# A Minibinder for an Antibiotic Biosynthesis Monooxygenase

The target is an antibiotic biosynthesis monooxygenase from Solirubrobacterales; the chain shown may be one domain of the full protein. Enzymes of this family are typically small folds of helices packed against a β-sheet.

Target sequence: MHELEIIALFTPAEHRAQDVEDVLKAAVTPSRAEPGNVAYAVRRLAGTPTRYAVLERWADDEAFAAHGQTPHIRRLLDRADELLTGPPELLHFAAGEVA

The binder is a 78-residue minibinder made of short helices.

Starting design: SPDAEFLRHLSRDGAQINVIVRMATARARREKRERGEGDVPTEAEVEAVALKDLRKAGLDSPENLATMRRLVRILLAQ

In silico complex, binder last:
């Protein structure tokens, strides 16, 4: 059993950063309540233009796959085409630390 | 169901493809409305949009394309 650590990077379309922030924030509480969620937080990247990272940790692959099928993520992704320049980039970390 | 089982066991690539497919469906729906053709996209229309993003992400292997097509079919059957 291997915990998954993931960063999802969201790049708002021009003038849509606040809308992206609102949509990401709405997914926080229900995501943290999901079985197998270890951590789920939304952070704003420093600098301009504004970008967001969702910092996620999940107990296993099955928990992460289930997360993608939830109504709260479905609602987020239904707005994503309008709000983002493209699909979020998902960064998956390998198990263990390099240093 | 077989589709629910498939969704429950998506790989890491599969999870990213699912995100791409959901966004491609929304895009295809919007583009169809803009053309005045209603807002129910065909599988082919969604696949065309999704393929562009799969290529950008380096997720266009034959296995990943098969996953994308299956996810499109599952999503549009809802």
């Amino acid at each position: 059993m291997h915990e998954l650590e993931i960063i999802a990077l969201f790049t708002p379309a021009e003038h849509r950063a606040q809308d992206v922030e609102d949509v990401l924030k709405a997914a926080v509480t229900p995501s943290r309540a999901e079985p197998g969620n270890v951590a789920y937080a939304v952070r704003r990247l420093a600098g301009t233009p504004t970008r967001y990272a969702v910092l996620e940790r999940w107990a296993d692959d099955e928990a992460f796959a289930a997360h993608g099928q939830t109504p709260h993520i479905r609602r987020l992704l239904d707005r994503a085409d309008e709000l983002l320049t493209g699909p979020p980039e998902l960064l998956h970390f390998a198990a263990g630390e390099v240093a | 169901s077989p589709d629910a089982e498939f969704l429950r066991h998506l790989s890491r690539d599969g999870a990213q493809i699912n995100v791409i497919v959901r966004m491609a469906t929304a895009r295809a729906r919007r583009e169809k409305r803009e053309r005045g053709e209603g807002d129910v996209p065909t599988e082919a229309e969604v696949e065309a949009v999704a393929l562009k993003d799969l290529r950008k992400a380096g997720l266009d292997s034959p296995e990943n394309l098969a996953t994308m097509r299956r996810l499109v079919r599952i999503l549009l059957a809802q």

The site on the target mixes greasy and charged surface. Its helices offer Phe64, Ala65, Ala66, Gly68, Gln69, Leu77 and Ala80, along with the acids Asp61, Glu62, Asp78 and Asp81 and the basic Arg74. Strands add Leu4, Glu89, Leu90 and His92, and a loop supplies Leu84, Gly86, Pro87 and Pro88. The binder meets this surface mainly through its helix 2, with helices 1 and 3 touching the edges.

Nothing here is measured: the structures are modelled, and each effect comes from comparing how a structure prediction model scores the interfaces. Each variant is built on the running best, which is replaced only when a variant is predicted to do better.

## 1. Arg12Pro

Problem. Position 12 lies near the start of the binder's helix 2. Does the Arg12Pro variant bind the target more tightly than the running best, here the starting design, does?

Solution. Yes, much more tightly, by prediction, and Pro12 joins the running best. Arg12 forms a salt bridge with the target's Asp61 and rests on His92; Pro12 keeps only the His92 contact. Elsewhere, the binder's Gln16 gains a hydrogen bond to the backbone of Leu90 and Met23 reaches Asp81, while Leu7, Ala15 and Val19 each lose a contact. The contacts alone don't explain so large a gain. One possible reason is that proline is well tolerated in the first turn of a helix.

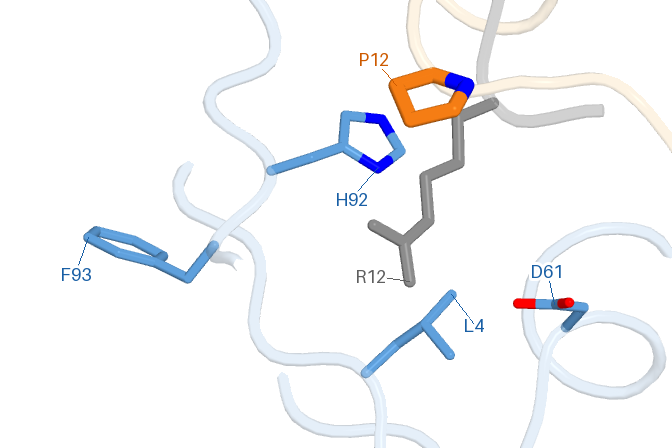
Close-up of Arg12Pro, with the old side chain in gray, the new one in orange and the target's Leu4, Asp61, His92 and Phe93 in blue. Only one of the repeated predictions is pictured each time, with dashes for its possible hydrogen bonds; the discussion ignores those that don't recur across predictions.

## 2. Leu7Asn, Val19Gln and Arg22Gly

Problem. Leu7 is on helix 1; Val19 and Arg22 are on helix 2. What happens to binding in the Leu7Asn, Val19Gln, Arg22Gly variant?

Solution. It likely goes down, and by a lot; the running best stands. Before the change, Leu7 lightly touches the target's Ala65 and Gln69, Val19 sits against Pro88 and Leu90, and Arg22 hydrogen-bonds to the backbone of Gly68 while covering Leu77. Afterwards the model can't place the binder with confidence, so no new contacts can be trusted. Swapping two greasy side chains for polar ones and deleting a third probably strips the interface of too much at once, though the three substitutions can't be separated.

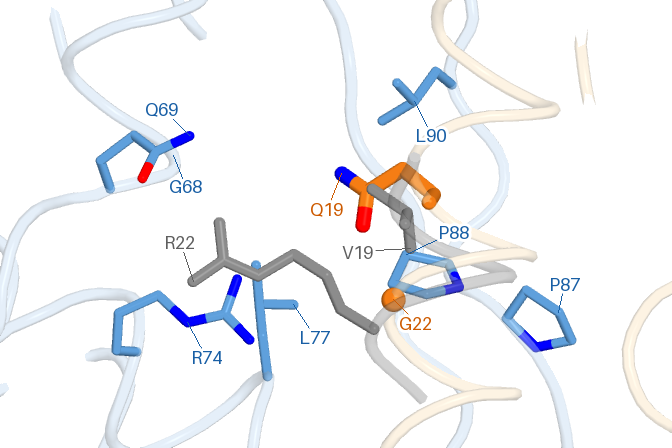
Close-up of Val19Gln and Arg22Gly, with the target's Gly68, Gln69, Arg74, Leu77, Pro87, Pro88 and Leu90.

## 3. Arg22Val

Problem. Here position 22, on helix 2, changes alone, from a long charged side chain to a short greasy one. Is binding gained or reduced with Arg22Val?

Solution. Neither; it is predicted to be about unchanged, and the running best keeps Arg22. Val22 still sits on the target's Leu77 but gives up the hydrogen bond to the backbone of Gly68, and nearby Met23 loses Gly86. Arg22 also lies close to Arg74, a like charge, so relief from that repulsion may offset the lost hydrogen bond.

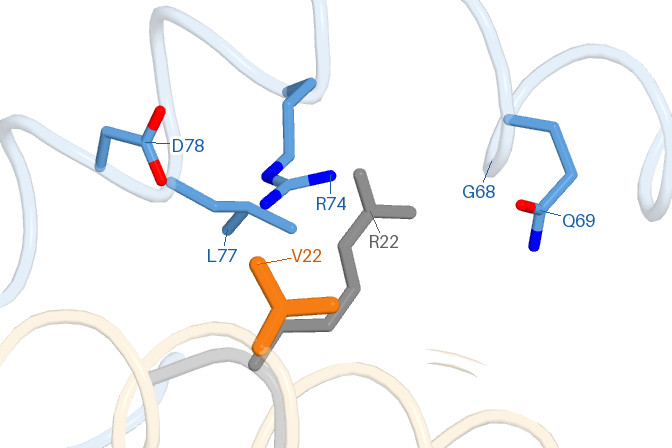
Close-up of Arg22Val, with the target's Gly68, Gln69, Arg74, Leu77 and Asp78.

## 4. Arg8Leu and Asp53His

Problem. Position 8 is on helix 1 and position 53 on helix 3. Do Arg8Leu and Asp53His together reduce binding to the target?

Solution. No, they are predicted to increase it, plainly though not dramatically, and both join the running best. The contacts look the same before and after: residue 8 lies against the target's Glu62, and residue 53 against Pro87. They therefore don't explain the gain, which is the more surprising because Arg8 has the charge to suit Glu62. Nor can the two substitutions be told apart here.

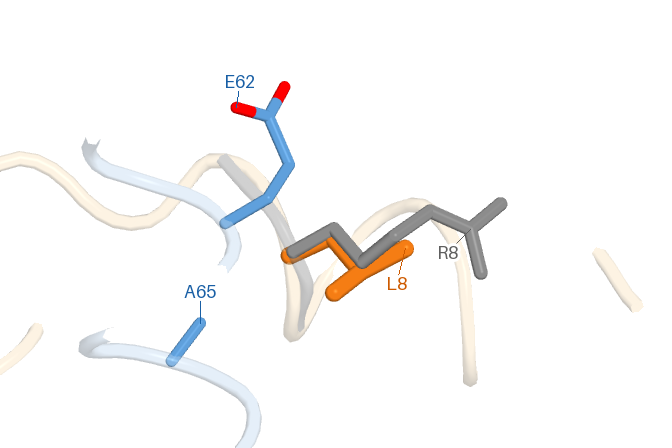
Close-up of Arg8Leu, with the target's Glu62 and Ala65.

## 5. His9Tyr, Ile20Val and Arg30Lys

Problem. His9 is on helix 1; Ile20 and Arg30 are on helix 2. So if I introduce His9Tyr, Ile20Val and Arg30Lys, does binding go down?

Solution. Yes, it is predicted to drop, and the running best is kept. His9 has no steady contact, and Tyr9 adds only a light touch on the target's Glu62. Val20 stays against Pro87, as Ile20 did. Arg30, however, forms a salt bridge with Asp81 that Lys30 doesn't hold. That lost charge pairing is the likeliest cause, but the substitutions were made together.

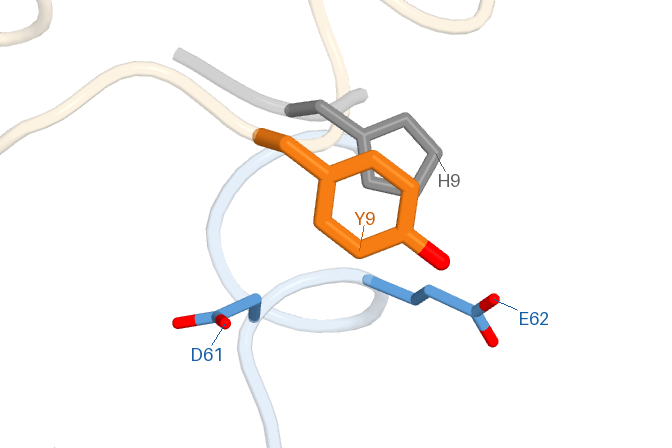
Close-up of His9Tyr, with the target's Asp61 and Glu62.

## 6. Arg22Val and Arg73Glu

Problem. Arg22Val returns, now on the newer running best and paired with a charge reversal on helix 4. Predict the outcome of Arg22Val and Arg73Glu on complex formation with the target.

Solution. Complex formation is predicted to be disfavoured, and the running best is unchanged. Arg22 hydrogen-bonds to the backbone of the target's Gly68 and lies over Arg74 and Leu77; Val22 keeps only Leu77. Neither Arg73 nor Glu73 makes a steady contact. The visible losses are thus all at position 22, where a short greasy side chain can't replace the polar contact, although a longer-range effect of the reversed charge can't be excluded.

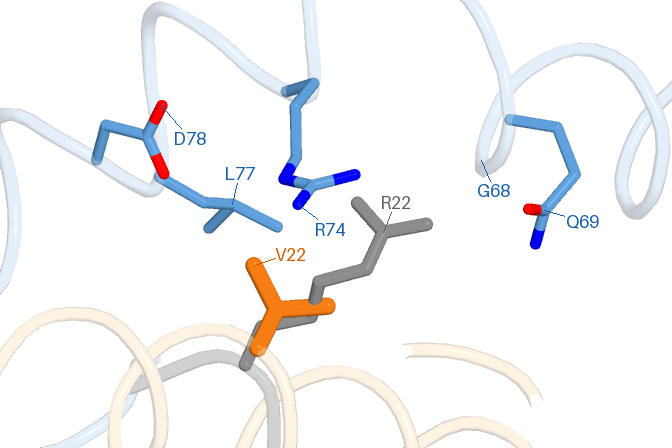
Close-up of Arg22Val, with the target's Gly68, Gln69, Arg74, Leu77 and Asp78.

## 7. Ala15Met and Val19Ile

Problem. Both substitutions enlarge greasy side chains on helix 2. Does the Ala15Met, Val19Ile variant bind the target more tightly than the running best does?

Solution. No, just about as tightly, by prediction, so neither is carried forward. Ala15 only grazes the target's Phe64, Leu90 and His92, whereas Met15 lies firmly against Phe64, Ala65 and Gly68. Ile19 keeps Pro88 and Leu90 and adds Leu77. Leu8, His9 and Pro12 also pick up contacts. Against this, Gln16 loses its hydrogen bond to the backbone of Leu90, and Met23 loses Gly86. The added greasy contact may simply be paying for the lost polar one.

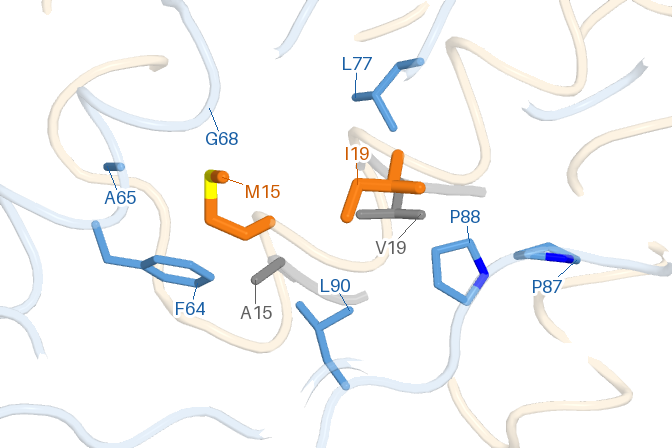
Close-up of Ala15Met and Val19Ile, with the target's Phe64, Ala65, Gly68, Leu77, Pro87, Pro88 and Leu90.

## 8. Pro12Tyr, Ala26Pro and Gln78Leu

Problem. Pro12 and Ala26 are on helix 2, and Gln78 ends the chain. What happens to binding in the Pro12Tyr, Ala26Pro, Gln78Leu variant?

Solution. It likely goes down sharply; the running best stays. Pro12 rests on the target's His92, Ala26 brushes Asp78 and Asp81, and Gln78 hydrogen-bonds to Arg74. In the variant, the model finds no placement it trusts. A proline well inside a helix tends to break it, so Ala26Pro is a natural suspect, but nothing here isolates it.

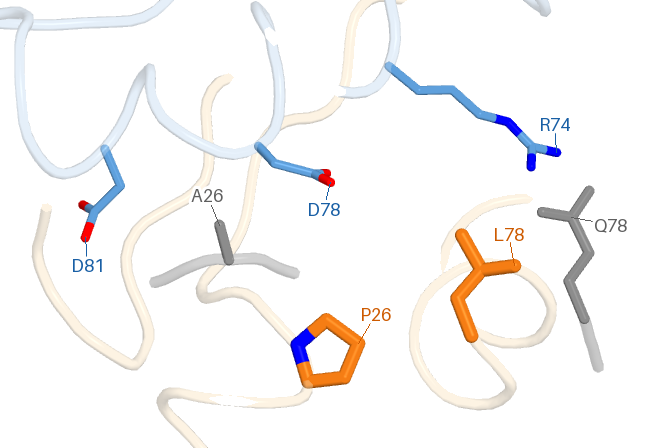
Close-up of Ala26Pro and Gln78Leu, with the variant laid onto the earlier design's pose and the target's Arg74, Asp78 and Asp81 shown.

## 9. Ala15Gly and Arg27Glu

Problem. On helix 2, one substitution trims a small side chain and the other reverses a charge. Is binding gained or reduced with Ala15Gly and Arg27Glu?

Solution. Reduced, and heavily, by prediction; the running best holds its place. Arg27 forms a salt bridge with the target's Asp81. Glu27 still lies beside Asp81, but now acid faces acid, which probably repels. Gly15 keeps only a faint touch on Leu90, losing those on Phe64 and His92. The charge reversal looks the more serious, though the pair was tried together.

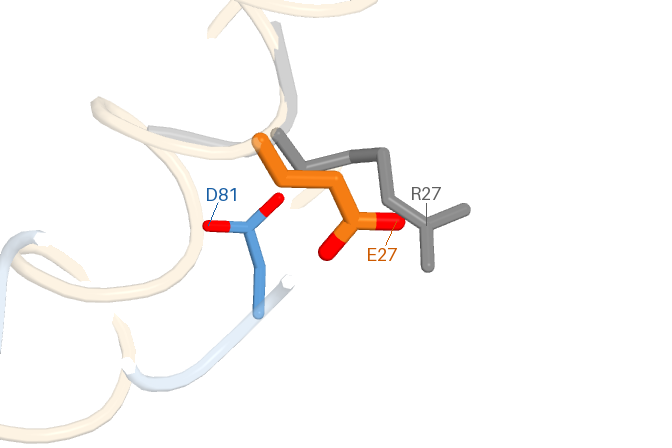
Close-up of Arg27Glu, with the target's Asp81.

## 10. Leu7Val, Gln16Arg and Arg22Tyr

Problem. Leu7 is on helix 1; Gln16 and Arg22 are on helix 2. Do Leu7Val, Gln16Arg and Arg22Tyr reduce binding to the target?

Solution. Yes, they are predicted to reduce it greatly, and the running best is untouched. Val7 has a weaker hold than Leu7 around the target's Gln69. Gln16 hydrogen-bonds to the backbone of Pro88 and Leu90, while Arg16 merely grazes Leu90. Tyr22 still covers Arg74 and Leu77, but exchanges the hydrogen bond to the Gly68 backbone for one to Arg74. The loss of Gln16's hydrogen bonds may weigh most, yet the three can't be separated.

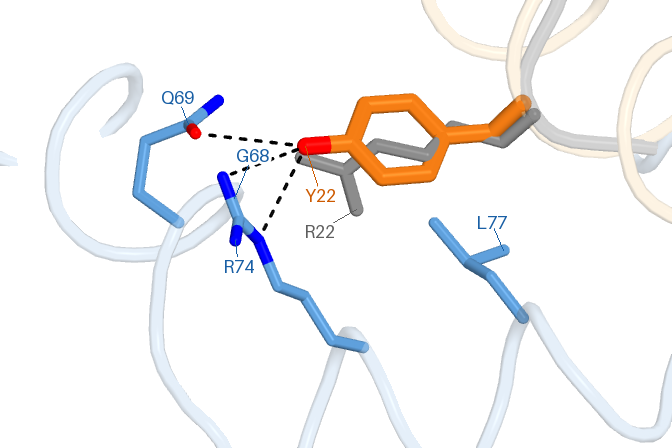
Close-up of Arg22Tyr, with the target's Gly68, Gln69, Arg74 and Leu77.

## 11. Ala15Met

Problem. Position 15 on helix 2 is now tested by itself. So if I introduce Ala15Met, does binding go down?

Solution. Yes, it is predicted to drop, and Ala15 stays in the running best. Met15 sits more firmly on the target's Phe64 and His92 than Ala15 does, giving up only a slight touch on Leu90. More contact with a worse result is something the contacts don't explain; perhaps the longer side chain is awkward to fit without other adjustments.

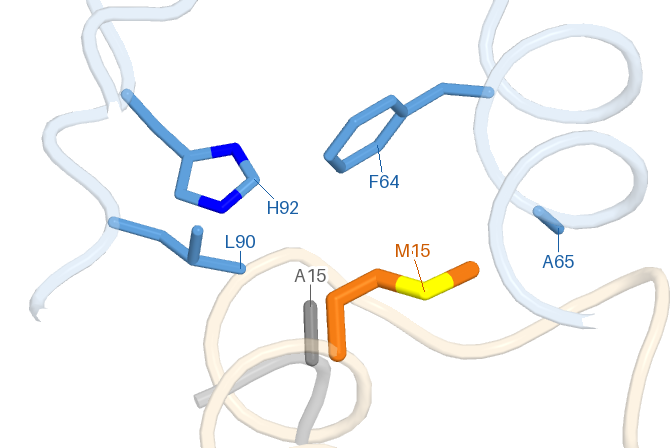
Close-up of Ala15Met, with the target's Phe64, Ala65, Leu90 and His92.

## 12. Arg22Val

Problem. The same single substitution as in the third variant is now made on a running best that carries Leu8 and His53. Predict the outcome of Arg22Val on complex formation with the target.

Solution. Complex formation is predicted to be disfavoured, and Arg22 remains. Val22 keeps the target's Leu77, and Val19 gains it too, but the hydrogen bond to the Gly68 backbone and the contact with Arg74 both go. In the earlier design Arg22 did not lie against Arg74, so there was less to lose, which may be why the same change cost nothing then.

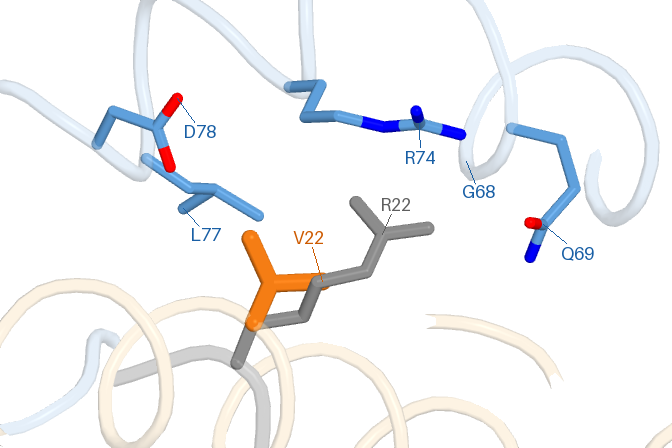
Close-up of Arg22Val, with the target's Gly68, Gln69, Arg74, Leu77 and Asp78.

## 13. Leu7His and Met23Leu

Problem. Leu7 is on helix 1 and Met23 on helix 2. Does the Leu7His, Met23Leu variant bind the target more tightly than the running best does?

Solution. No, far less tightly, by prediction; the running best is retained. Leu7 rests on the target's Gln69, but His7 makes no steady contact. Leu23 keeps Ala80, Gly86 and Pro87 and loses Asp81. Replacing a greasy side chain with a more polar one at position 7 may loosen helix 1, though the share of each substitution is unknown.

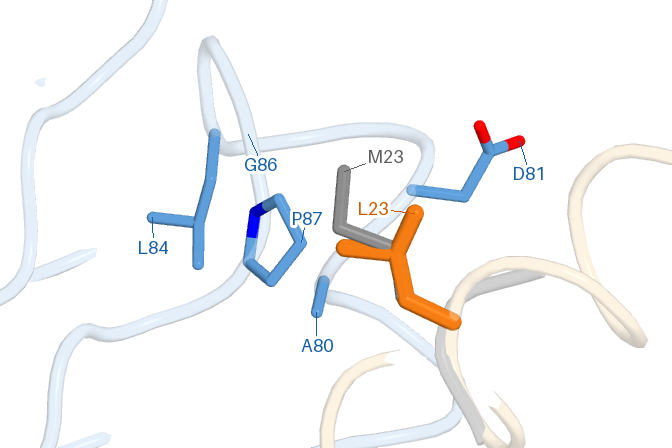
Close-up of Met23Leu, with the target's Ala80, Asp81, Leu84, Gly86 and Pro87.

## 14. Asp13Glu, Ala15Met and Asn18Tyr

Problem. All three positions are on helix 2, and Ala15Met comes back with two companions. What happens to binding in this variant?

Solution. It likely goes up, by a clear margin, and all three substitutions join the running best. Asp13 and Asn18 have no steady contact beforehand. Glu13 now lightly touches the target's His92, Met15 lies on Phe64 and Ala65, and Tyr18 hydrogen-bonds to the backbone of Gly68 while covering Gly68 and Gln69. Leu8 gains Ala66, Pro12 gains Leu4 and Asp61, and Val19 loses Leu90. Since Ala15Met alone is predicted to hurt, the companions must matter. Tyr18, both aromatic and able to hydrogen-bond, adds the most contact and is the likelier source.

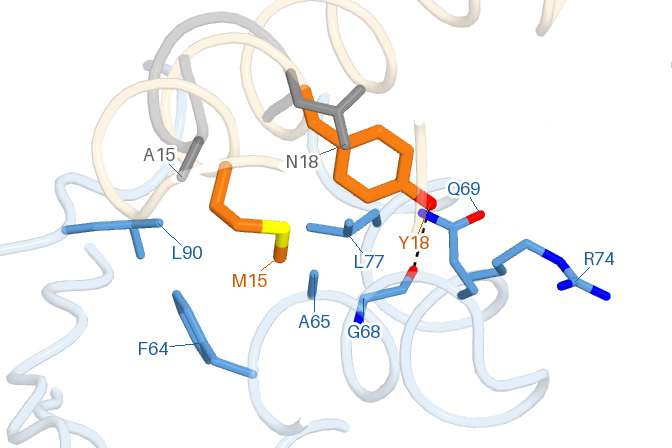
Close-up of Ala15Met and Asn18Tyr, with the target's Phe64, Ala65, Gly68, Gln69, Arg74, Leu77 and Leu90.

## 15. Met23Asn

Problem. One long greasy side chain on helix 2 becomes a short polar one. Is binding gained or reduced with Met23Asn?

Solution. Reduced, and severely, by prediction; Met23 stays in the running best. Met23 lies against the target's Ala80, Asp81, Gly86 and Pro87. With Asn23, the model loses its confident placement of the binder altogether. Because this is a single substitution, the loss belongs to position 23, where a polar amide is probably a poor partner for a largely greasy pocket.

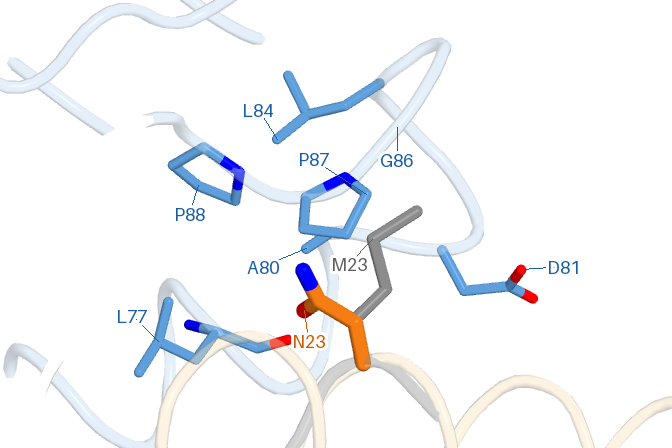
Close-up of Met23Asn, with the variant laid onto the earlier design's pose and the target's Leu77, Ala80, Asp81, Leu84, Gly86, Pro87 and Pro88 shown.

## 16. Met15Ile, Val19Ile and Arg27Tyr

Problem. Again all three positions are on helix 2. Do Met15Ile, Val19Ile and Arg27Tyr reduce binding to the target?

Solution. Yes, they are predicted to reduce it greatly, and the running best is unchanged. Ile15 keeps the target's Phe64 and Ala65, and Ile19 keeps Leu77 and Pro88 and adds Leu90. Tyr27 still lies against Asp81 but can't form Arg27's salt bridge. Pro12 also loses Leu4, and Met23 loses Asp81 and Gly86. The missing positive charge at 27 is the likeliest cause, though not an isolated one.

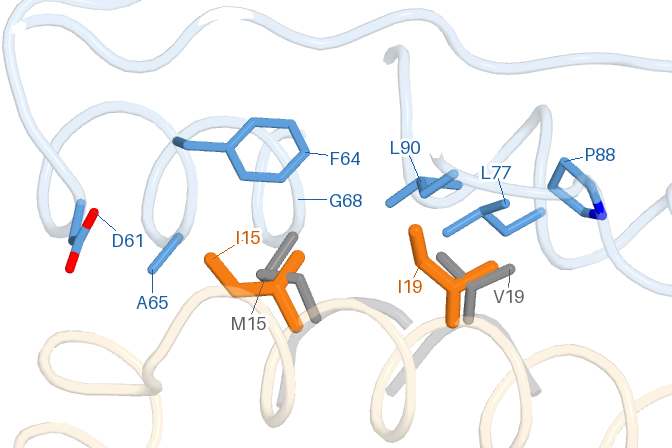
Close-up of Met15Ile and Val19Ile, with the target's Asp61, Phe64, Ala65, Gly68, Leu77, Pro88 and Leu90.

## 17. His9Phe and Ala26His

Problem. His9 is on helix 1 and Ala26 on helix 2. So if I introduce His9Phe and Ala26His, does binding go down?

Solution. Yes, it is predicted to drop a long way, and the running best remains. His26 gains a hydrogen bond to the target's Asp78, where Ala26 had only brushed Asp78 and Asp81. Phe9 loses His9's faint touch on Ala65. Meanwhile Leu7, Leu8 and Pro12 lose Gln69, Ala66 and Leu4, and Met15 gains Leu90. The bulkier His26 may shift the binder enough to loosen those contacts, but the pair can't be untangled.

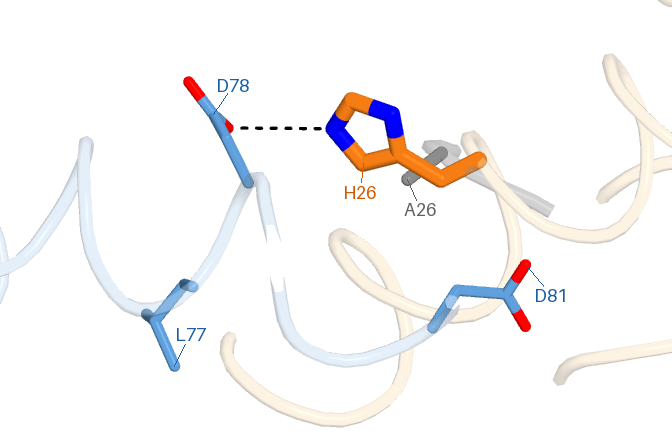
Close-up of Ala26His, with the target's Leu77, Asp78 and Asp81.

## 18. His53Glu

Problem. Position 53, on helix 3, changes from histidine to an acid. Predict the outcome of His53Glu on complex formation with the target.

Solution. It is predicted to leave complex formation about unaffected, and His53 is kept. Either side chain lies against the target's Pro87. An uncharged proline probably has little preference between them.

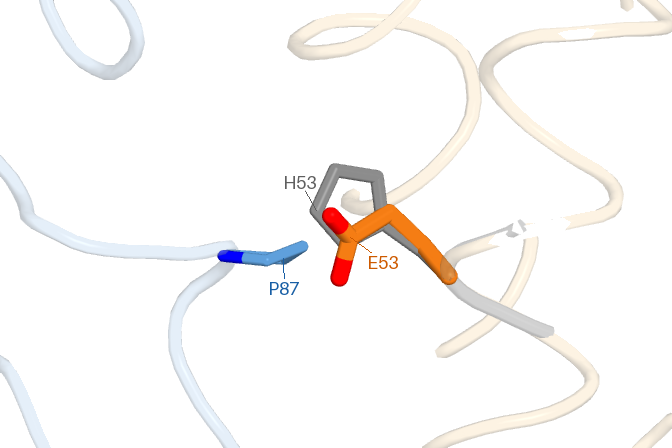
Close-up of His53Glu, with the target's Pro87.

## The best design

The overall best is the running best from the fourteenth variant, which carries Arg8Leu, Arg12Pro, Asp13Glu, Ala15Met, Asn18Tyr and Asp53His. It is predicted to bind far better than the starting design, with a confidently modelled interface.

Final design: SPDAEFLLHLSPEGMQIYVIVRMATARARREKRERGEGDVPTEAEVEAVALKHLRKAGLDSPENLATMRRLVRILLAQ

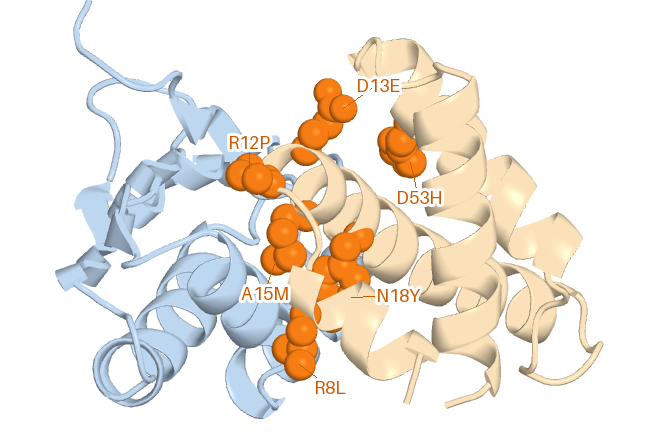
The whole final complex, with the target in pale blue, the binder in pale orange and the side chains that differ from the start as orange spheres.

## What this target wants from a binder

The predictions favor a helix that sets greasy side chains on the target's greasy surface and arginines beside its acids. Position 23 is the firmest lesson: it wants a long greasy side chain such as methionine against Ala80, Gly86 and Pro87, and asparagine alone is predicted to ruin the interface. Positions 19 and 20 also carry greasy contacts, to Leu77 and Pro88 and to Pro87. Valine and isoleucine both keep these contacts, while glutamine at 19 appears only in a failed combination.

Arginine is favored at 27 and 30, where it pairs with Asp81. Glutamate and tyrosine at 27 and lysine at 30 all accompany losses, always alongside other substitutions. Arginine also suits 22, although valine there costs nothing in one background and clearly hurts in another. Glutamine at 16 is worth keeping for its hydrogen bonds to the backbone of Pro88 and Leu90.

Proline at 12 is strongly favored on its own evidence. Tyrosine at 18 looks valuable over Gly68 and Gln69, and methionine at 15 seems to help only in company. On helix 1, leucine is the safer choice at 7, and leucine at 8 came with a gain it shares with His53. Position 53 tolerates histidine or glutamate.

What to avoid, on these predictions, is a polar side chain in the greasy contacts, an acid facing Asp81, and proline or added bulk at 26, with the caution that position 26 was never tested alone.